Binding a helix and its flanking loops on a DUF4352 protein

An exposed isoleucine sits midway along a helix of the target, a DUF4352 domain-containing protein from Mycobacteriaceae. With a neighbouring methionine and leucine it forms a hydrophobic ridge, against which a 68-residue minibinder lays its sheet. All structures and binding effects here come from computation, not measurement.

Target sequence: MITKVLLPLGFITSLLSACGGGGPSESHPTLIHVGGTGGGAETKVVTAQDGEPGAVGQQVHDGDLAFVVTRVSDAGTVGDVANPALQASATGTFVVVHLEVLNLGQGMRSFLGDEQKLKDATGKEYAPDSMANILARNAEQLEPGAELGPGAQKRSVLVYDVPRGTVPKEIDLHSDYNSKGTRVVLG

Starting binder: QYDDPLDVKKLLDKDGKPKFEIKGFSNISILQDGDKYLAIAERDGEQYRILIKMLSPDEAKTKLVKVQ

Computed backbone of the complex, before any changes:
């Protein structure tokens, strides 16, 4: 299935077809498309090698979900800047991780923020700040709810309140609380 | 971290959409993120953000933060 996010660059490559040619167990699922528009060139994501962590901009897989971390940034506040009720300030600083999530399975899947851990340079792990997450999602007008139907792709954001001076190193992404997970090196 | 025991009921409105009653609060508006909800609500002329995770139709874990 070709996703709408593909936006088109008109397949410089018909590689969408080629990339979809692997067997189910080969981890060559449909590629996540980010930022694509109608035009002559379109950026396709590259899938990380099996057994290796991915990098920002690379597609990784865990179970039936594929992920691309698209941006990592810092912020003192998140949410709707025009509405104090809908914004929050970090205790330390917010690390804000933007990603795309694609369901490659045949059934409904959920992507839940609480399962997605950030690890810093010292090895300390952080769970997302749930309230900040909701406020950031709202300000970015991301779809509510955790569920993705078969073939669906959603943008997501994960917000972590970490001590000032913390150096983010990895994010560990899970399709399910019991899944093996997959890692993305940040920075 | 949910550490403020509030009396929360999750109901449905006429159109079948989630509606919340939170004892002591009024003017409640709701944002959803998966299995969690964030209520913006008022009590005694002040606004609050209330993070809600439902455990059953009549029981929730909550965290209450006053809007500055």

At the start, binder Leu31 and Leu38 cover the ridge of target Met131, Ile134 and Leu135. Binder Asp33 and Lys36 pair with target Arg137 and Asp114, while binder Ile40, Arg49 and Val67 meet the target loop from Pro84 to Gln87. Each step makes replacements in the incumbent, the best binder so far.

The first step, D33Q+I40F, is predicted to make binding far worse. Binder Gln33 still lies against target Ile134 and Arg137 but forms no salt bridge. Phe40 keeps target Leu86 and loses Ala85, and binder Arg49 and Val67 both lose target Pro84. Either replacement could be responsible, and neither is kept.

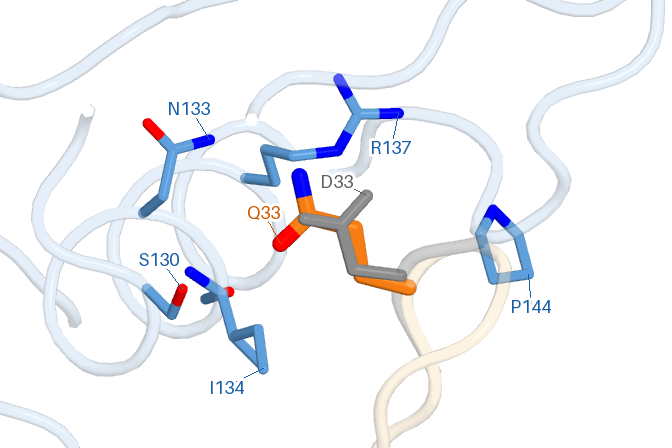
D33Q, with the old side chain in gray, the new in orange, and target residues including Ile134 and Arg137 in blue. In every panel, a dashed line is a polar contact in that particular model; the description keeps to bonds found in a majority of the models.

With D33L applied, binding is presumably much reduced. Leucine preserves the packing on target Ile134 and Arg137, but gives up the salt bridge and finds no new partner. Losing that polar contact with nothing in return appears costly, and Asp33 stays.

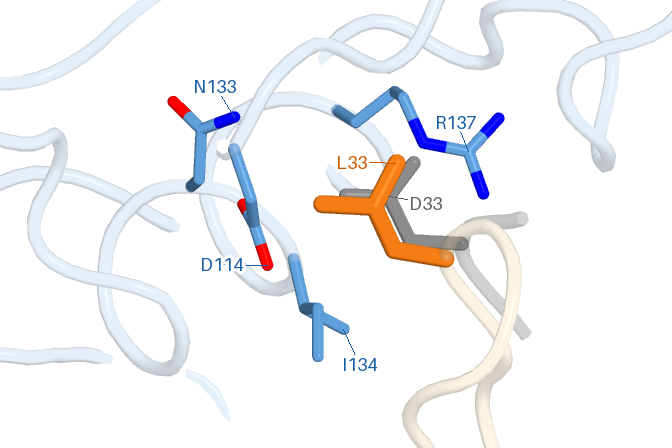
D33L beside target Asn133, Ile134 and Arg137.

Q47R+R49S+L51M signals a possible large loss of affinity. Binder Arg49 hydrogen-bonds to the backbone of target Pro84, Ala85 and Gln87, whereas the short serine reaches only Met131. Met51 adds contact with the ridge, and position 47 still only grazes target Ala85. Releasing the loop is a plausible cause, though not an isolated one, and the set is dropped.

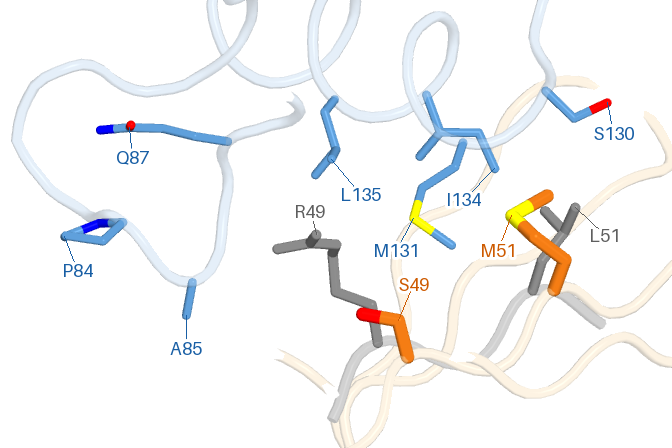
R49S+L51M with target Pro84, Ala85, Gln87 and Met131.

For Q1S, the likely result is no change in binding. Neither glutamine nor serine holds a lasting contact with the target from the binder's amino terminus in this design, and the incumbent stands.

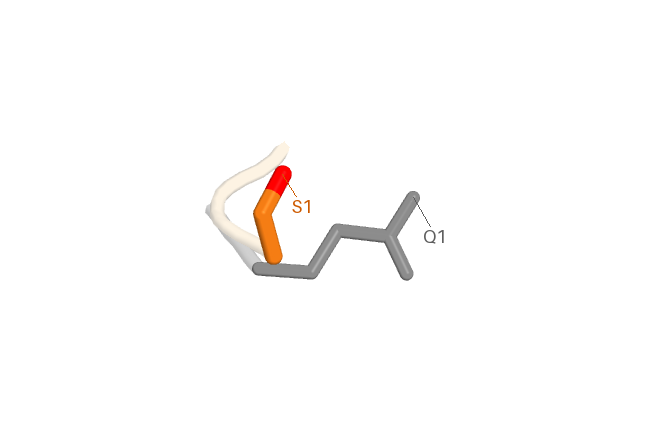
Q1S, with no target residue near enough to draw.

With D33N+K36L in place, binding is presumably maintained. Binder Asn33 exchanges the salt bridge to target Arg137 for a hydrogen bond, and Leu36 merely rests against target Asp114, where lysine paired with its charge. The two salt bridges thus seem dispensable in this combination, perhaps because Arg137 still has a polar partner. The incumbent is retained.

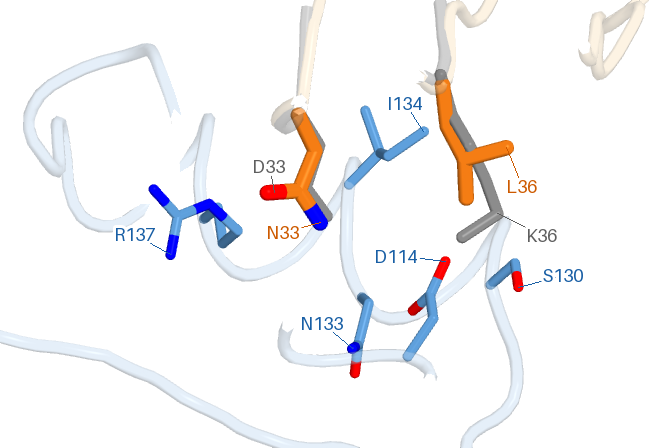
D33N+K36L with target Asp114, Ser130 and Arg137.

L31I+D33Y+L38M points to a possible steep fall in affinity and is set aside. The original residues all touch target Ile134, with binder Leu31 also reaching Asn138 and Leu38 spanning Met131 and Leu135. The variant cannot be placed reliably on the target, so a poorer fit over the helix is only an inference.

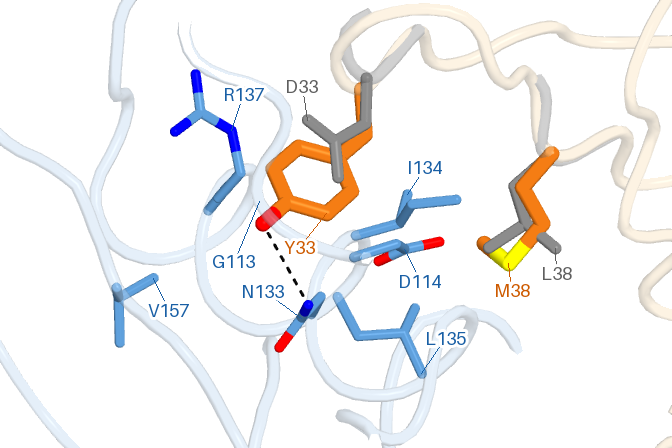
D33Y+L38M near target Asn133, Ile134, Leu135 and Arg137.

D35N+K36Y+L38P, in short, is expected to bind far worse and is discarded. No dependable bound structure emerges to show what becomes of the contacts with target Asp114 and the ridge. Proline lacks a backbone amide hydrogen and suits strands poorly, so Pro38 may distort the binder's sheet, though the other replacements may contribute.

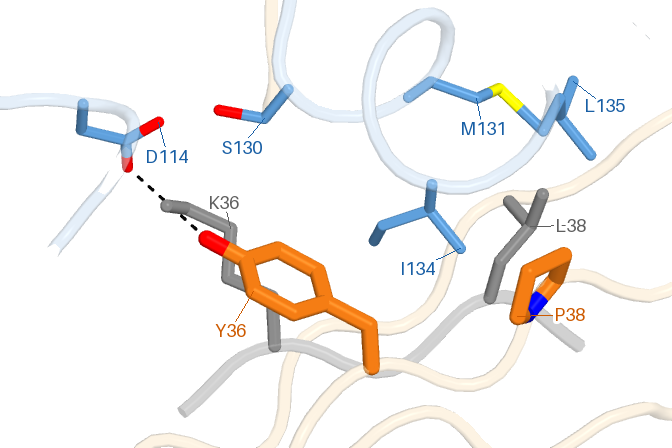
K36Y+L38P with target Asp114, Met131, Ile134 and Leu135.

With L12K applied, binding is expected to hold level. Position 12 lies on the binder's first strand and has no persistent target partner as either leucine or lysine. The starting design remains the incumbent.

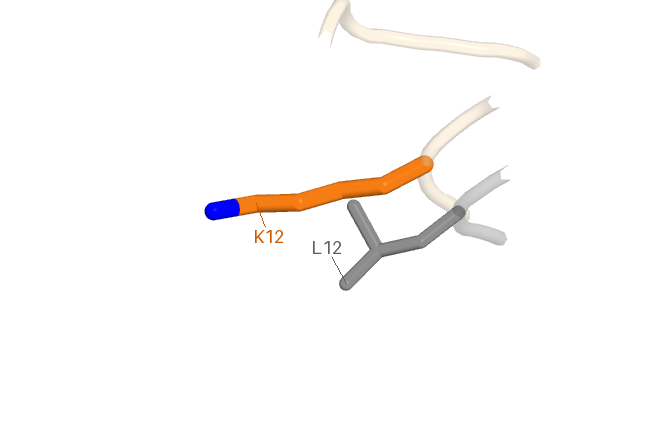
L12K, with no target residue within drawing distance.

R49K registers as a possible affinity gain and becomes the incumbent. On the binder's fifth strand, lysine keeps the hydrogen bond to the backbone of target Gln87 and lies against Ala85 and Met131. It gives up arginine's bonds to Pro84 and Ala85 and its contact with Leu135. The slimmer side chain may fit more easily between loop and helix, but the contacts alone do not explain the gain.

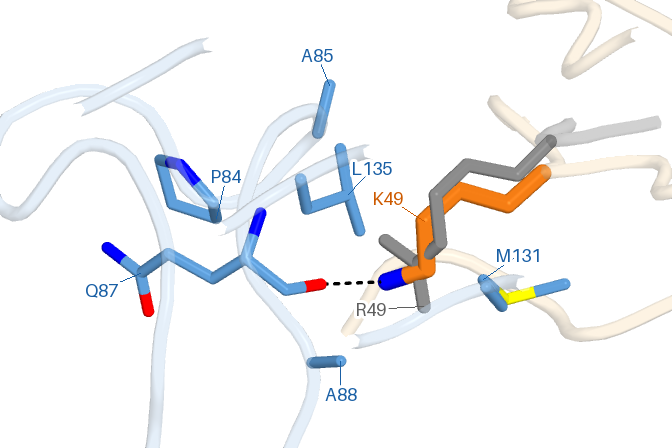
R49K among target Pro84, Ala85, Gln87 and Met131.

For I22F+V67L, the predicted result is worse binding. Binder position 22 stays off the interface, while Leu67 loses valine's contact with target Pro84, and binder Ile40 loses Ala85. New contacts with target Pro144 and Ser130 apparently fail to make up for a looser hold on this loop. The pair is not kept.

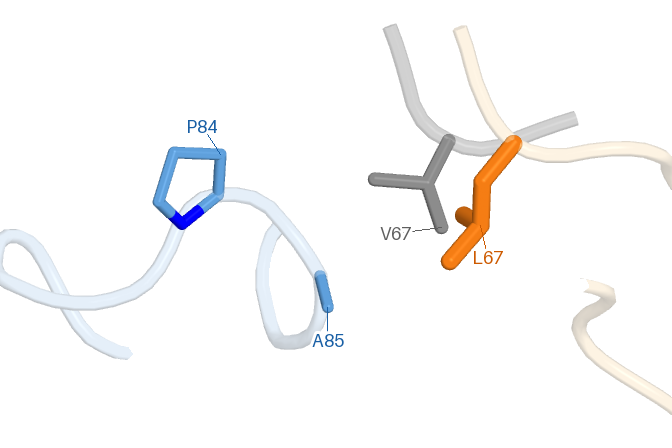
V67L beside target Pro84 and Ala85.

With Y2S+Q47E+V65K applied, binding is expected to be much weaker, and the incumbent stays. Binder Tyr2 and Gln47 only brush the target, whereas Val65 sits against target Met131. A charged lysine may be unwelcome on that hydrophobic surface, but the variant has no trustworthy placement in which to check the idea.

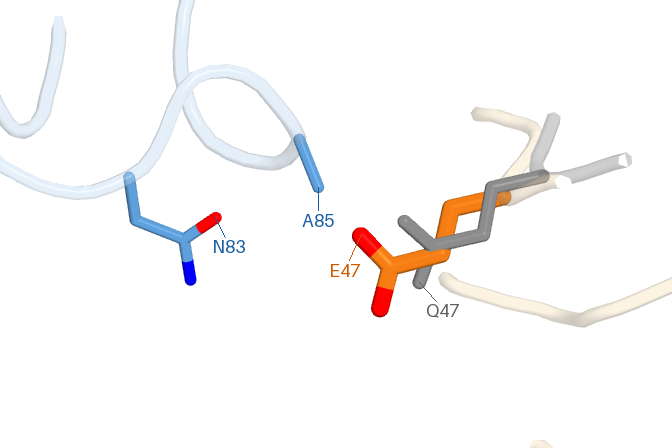
Q47E near target Asn83 and Ala85.

K49Y+L51F signals a possible large affinity loss and is dropped. In the incumbent, Lys49 bonds to the backbone of target Gln87, and Leu51 touches target Ser130 and Met131. Two aromatic rings on the same face of the strand might crowd this region, although the variant's bound arrangement is too uncertain to say.

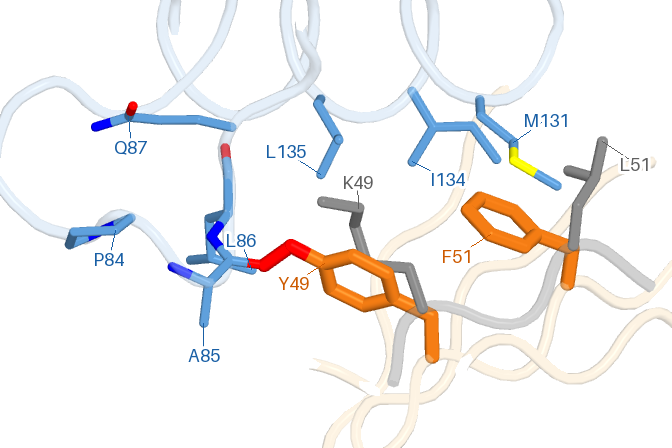
K49Y+L51F with target Ala85, Gln87, Met131 and Ile134.

K36N+Q47Y, in brief, is predicted to bind worse. Binder Asn36 offers target Asp114 a hydrogen bond in place of a salt bridge and no longer touches Ser130, while Tyr47 loses the faint contact with target Ala85. Binder Lys53 takes up a salt bridge with Asp114, seemingly without repaying these losses. Neither replacement is carried forward.

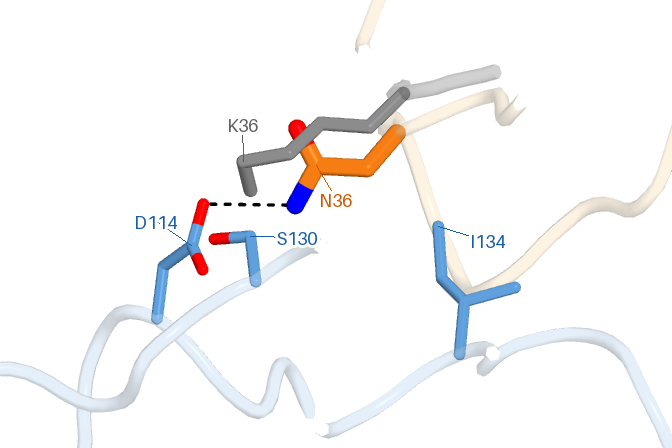
K36N beside target Asp114, Ser130 and Ile134.

With D33W+L38V applied, binding is presumably enhanced, and both replacements join the incumbent. Binder Trp33 gives up the salt bridge and the contact with target Ile134, but its broad indole meets Phe111, Leu112, Gly113, Asn133, Arg137, Ala146 and Leu158. The smaller Val38 keeps target Met131 and Ile134 and loses Leu135. Binder Gln32 and Gly34 also engage target Pro144, and Lys36 gains a hydrogen bond to target Ser130. Filling the largely hydrophobic pocket beside the helix is an attractive explanation, though neither replacement is tested alone.

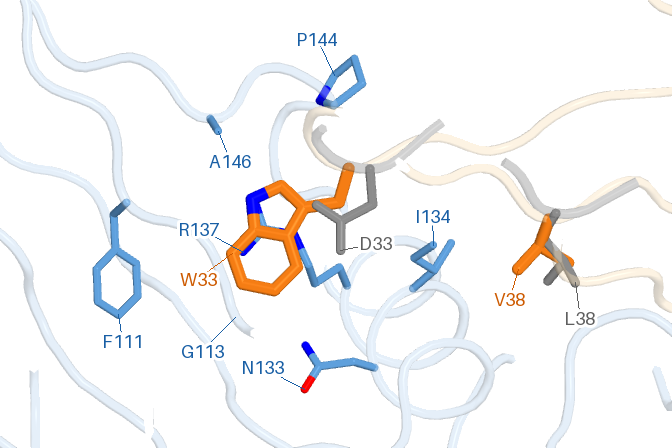
D33W+L38V with target Phe111, Gly113, Asn133, Ile134, Arg137 and Ala146.

L31V+Y37N points to a possible sharp drop in affinity and is not kept. Binder Leu31 covers target Ile134 and Asn138, while Tyr37 hardly reaches Ile134. Valine may be too short, or losing tyrosine may unsettle the binder's sheet. Without a reliable model of the complex, these remain conjectures.

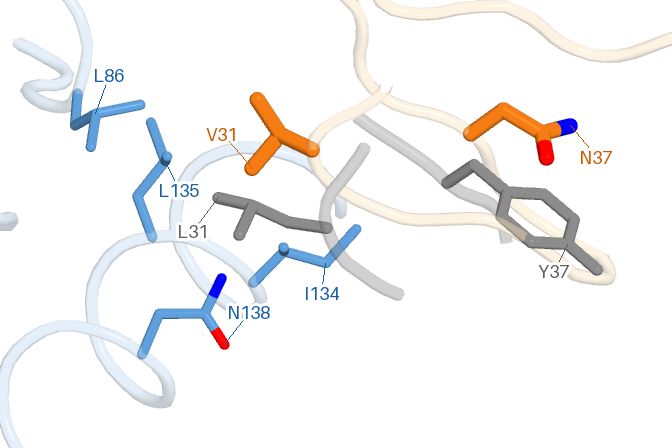
L31V+Y37N near target Leu86, Ile134, Leu135 and Asn138.

For P5R+K36H+D58N, the predicted result is better binding, and all three enter the incumbent. Binder His36 replaces the salt bridge to target Asp114 with a hydrogen bond and lays its ring against Asp114 and Ser130. Arg5 and Asn58 lie in binder loops with no lasting target contact. Meanwhile, the contacts with target Pro144 disappear and binder Asp35 comes close to the like-charged Asp114. The histidine may fit better, but the contacts explain the gain only in part.

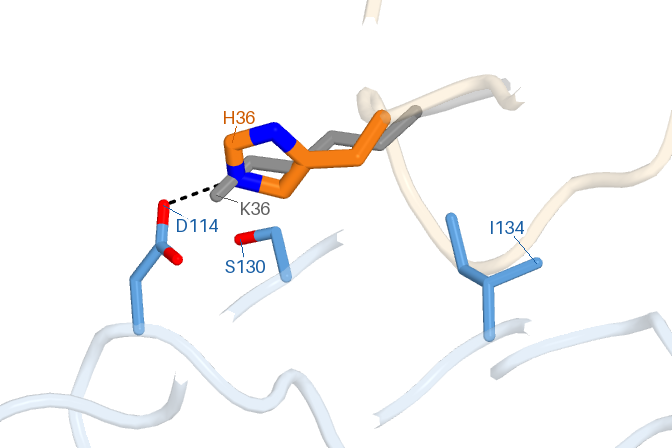
K36H beside target Asp114, Ser130 and Ile134.

With Q32R applied, binding is presumably reduced. Binder Gln32 only skims target Ile134 and Pro144, whereas arginine forms a salt bridge with target Glu147. That contact does not account for the loss, although an ion pair can return less than it costs to desolvate and immobilize. Gln32 stays.

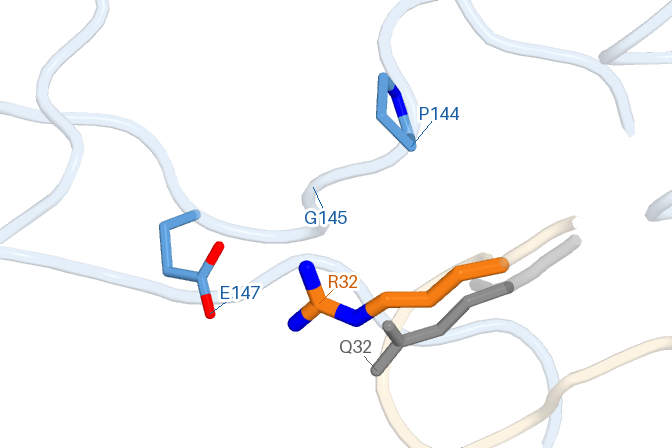
Q32R with target Pro144, Gly145 and Glu147.

The best design overall carries P5R+D33W+K36H+L38V+R49K+D58N. It is predicted to bind far better than the starting binder, and its interface is modelled with confidence.

Final binder: QYDDRLDVKKLLDKDGKPKFEIKGFSNISILQWGDHYVAIAERDGEQYKILIKMLSPNEAKTKLVKVQ

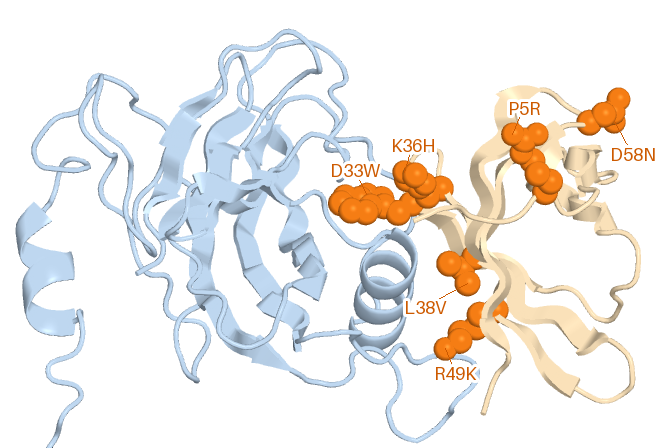
The final complex, with the target in pale blue, the binder in pale orange, and side chains that differ from the start as orange spheres.

The predictions favor a binder that covers the target's helical ridge with aliphatic side chains. Binder Leu31, Val38, Leu51 and Val65 do this around target Met131 and Ile134, while Ile40 and Val67 hold the target loop from Pro84 to Leu86. At binder position 33 they favor tryptophan, in company with Val38, reaching toward target Phe111 and Leu158. Position 49 does best as a lysine bonded to the backbone of target Gln87. Position 36 suits a histidine facing target Asp114 and Ser130, at least alongside Arg5 and Asn58. Binder Gln1 also bonds to Ser130 in the final model, though its value there is untested.

The predictions disfavor leucine at binder position 33 and arginine at 32. With less certain attribution, they also disfavor proline at 38, lysine at 65, serine or tyrosine at 49, beta-branched residues at 31, and extra bulk at 40, 51 or 67. On this surface, close packing and a hold on the loop backbone appear to count for more than salt bridges.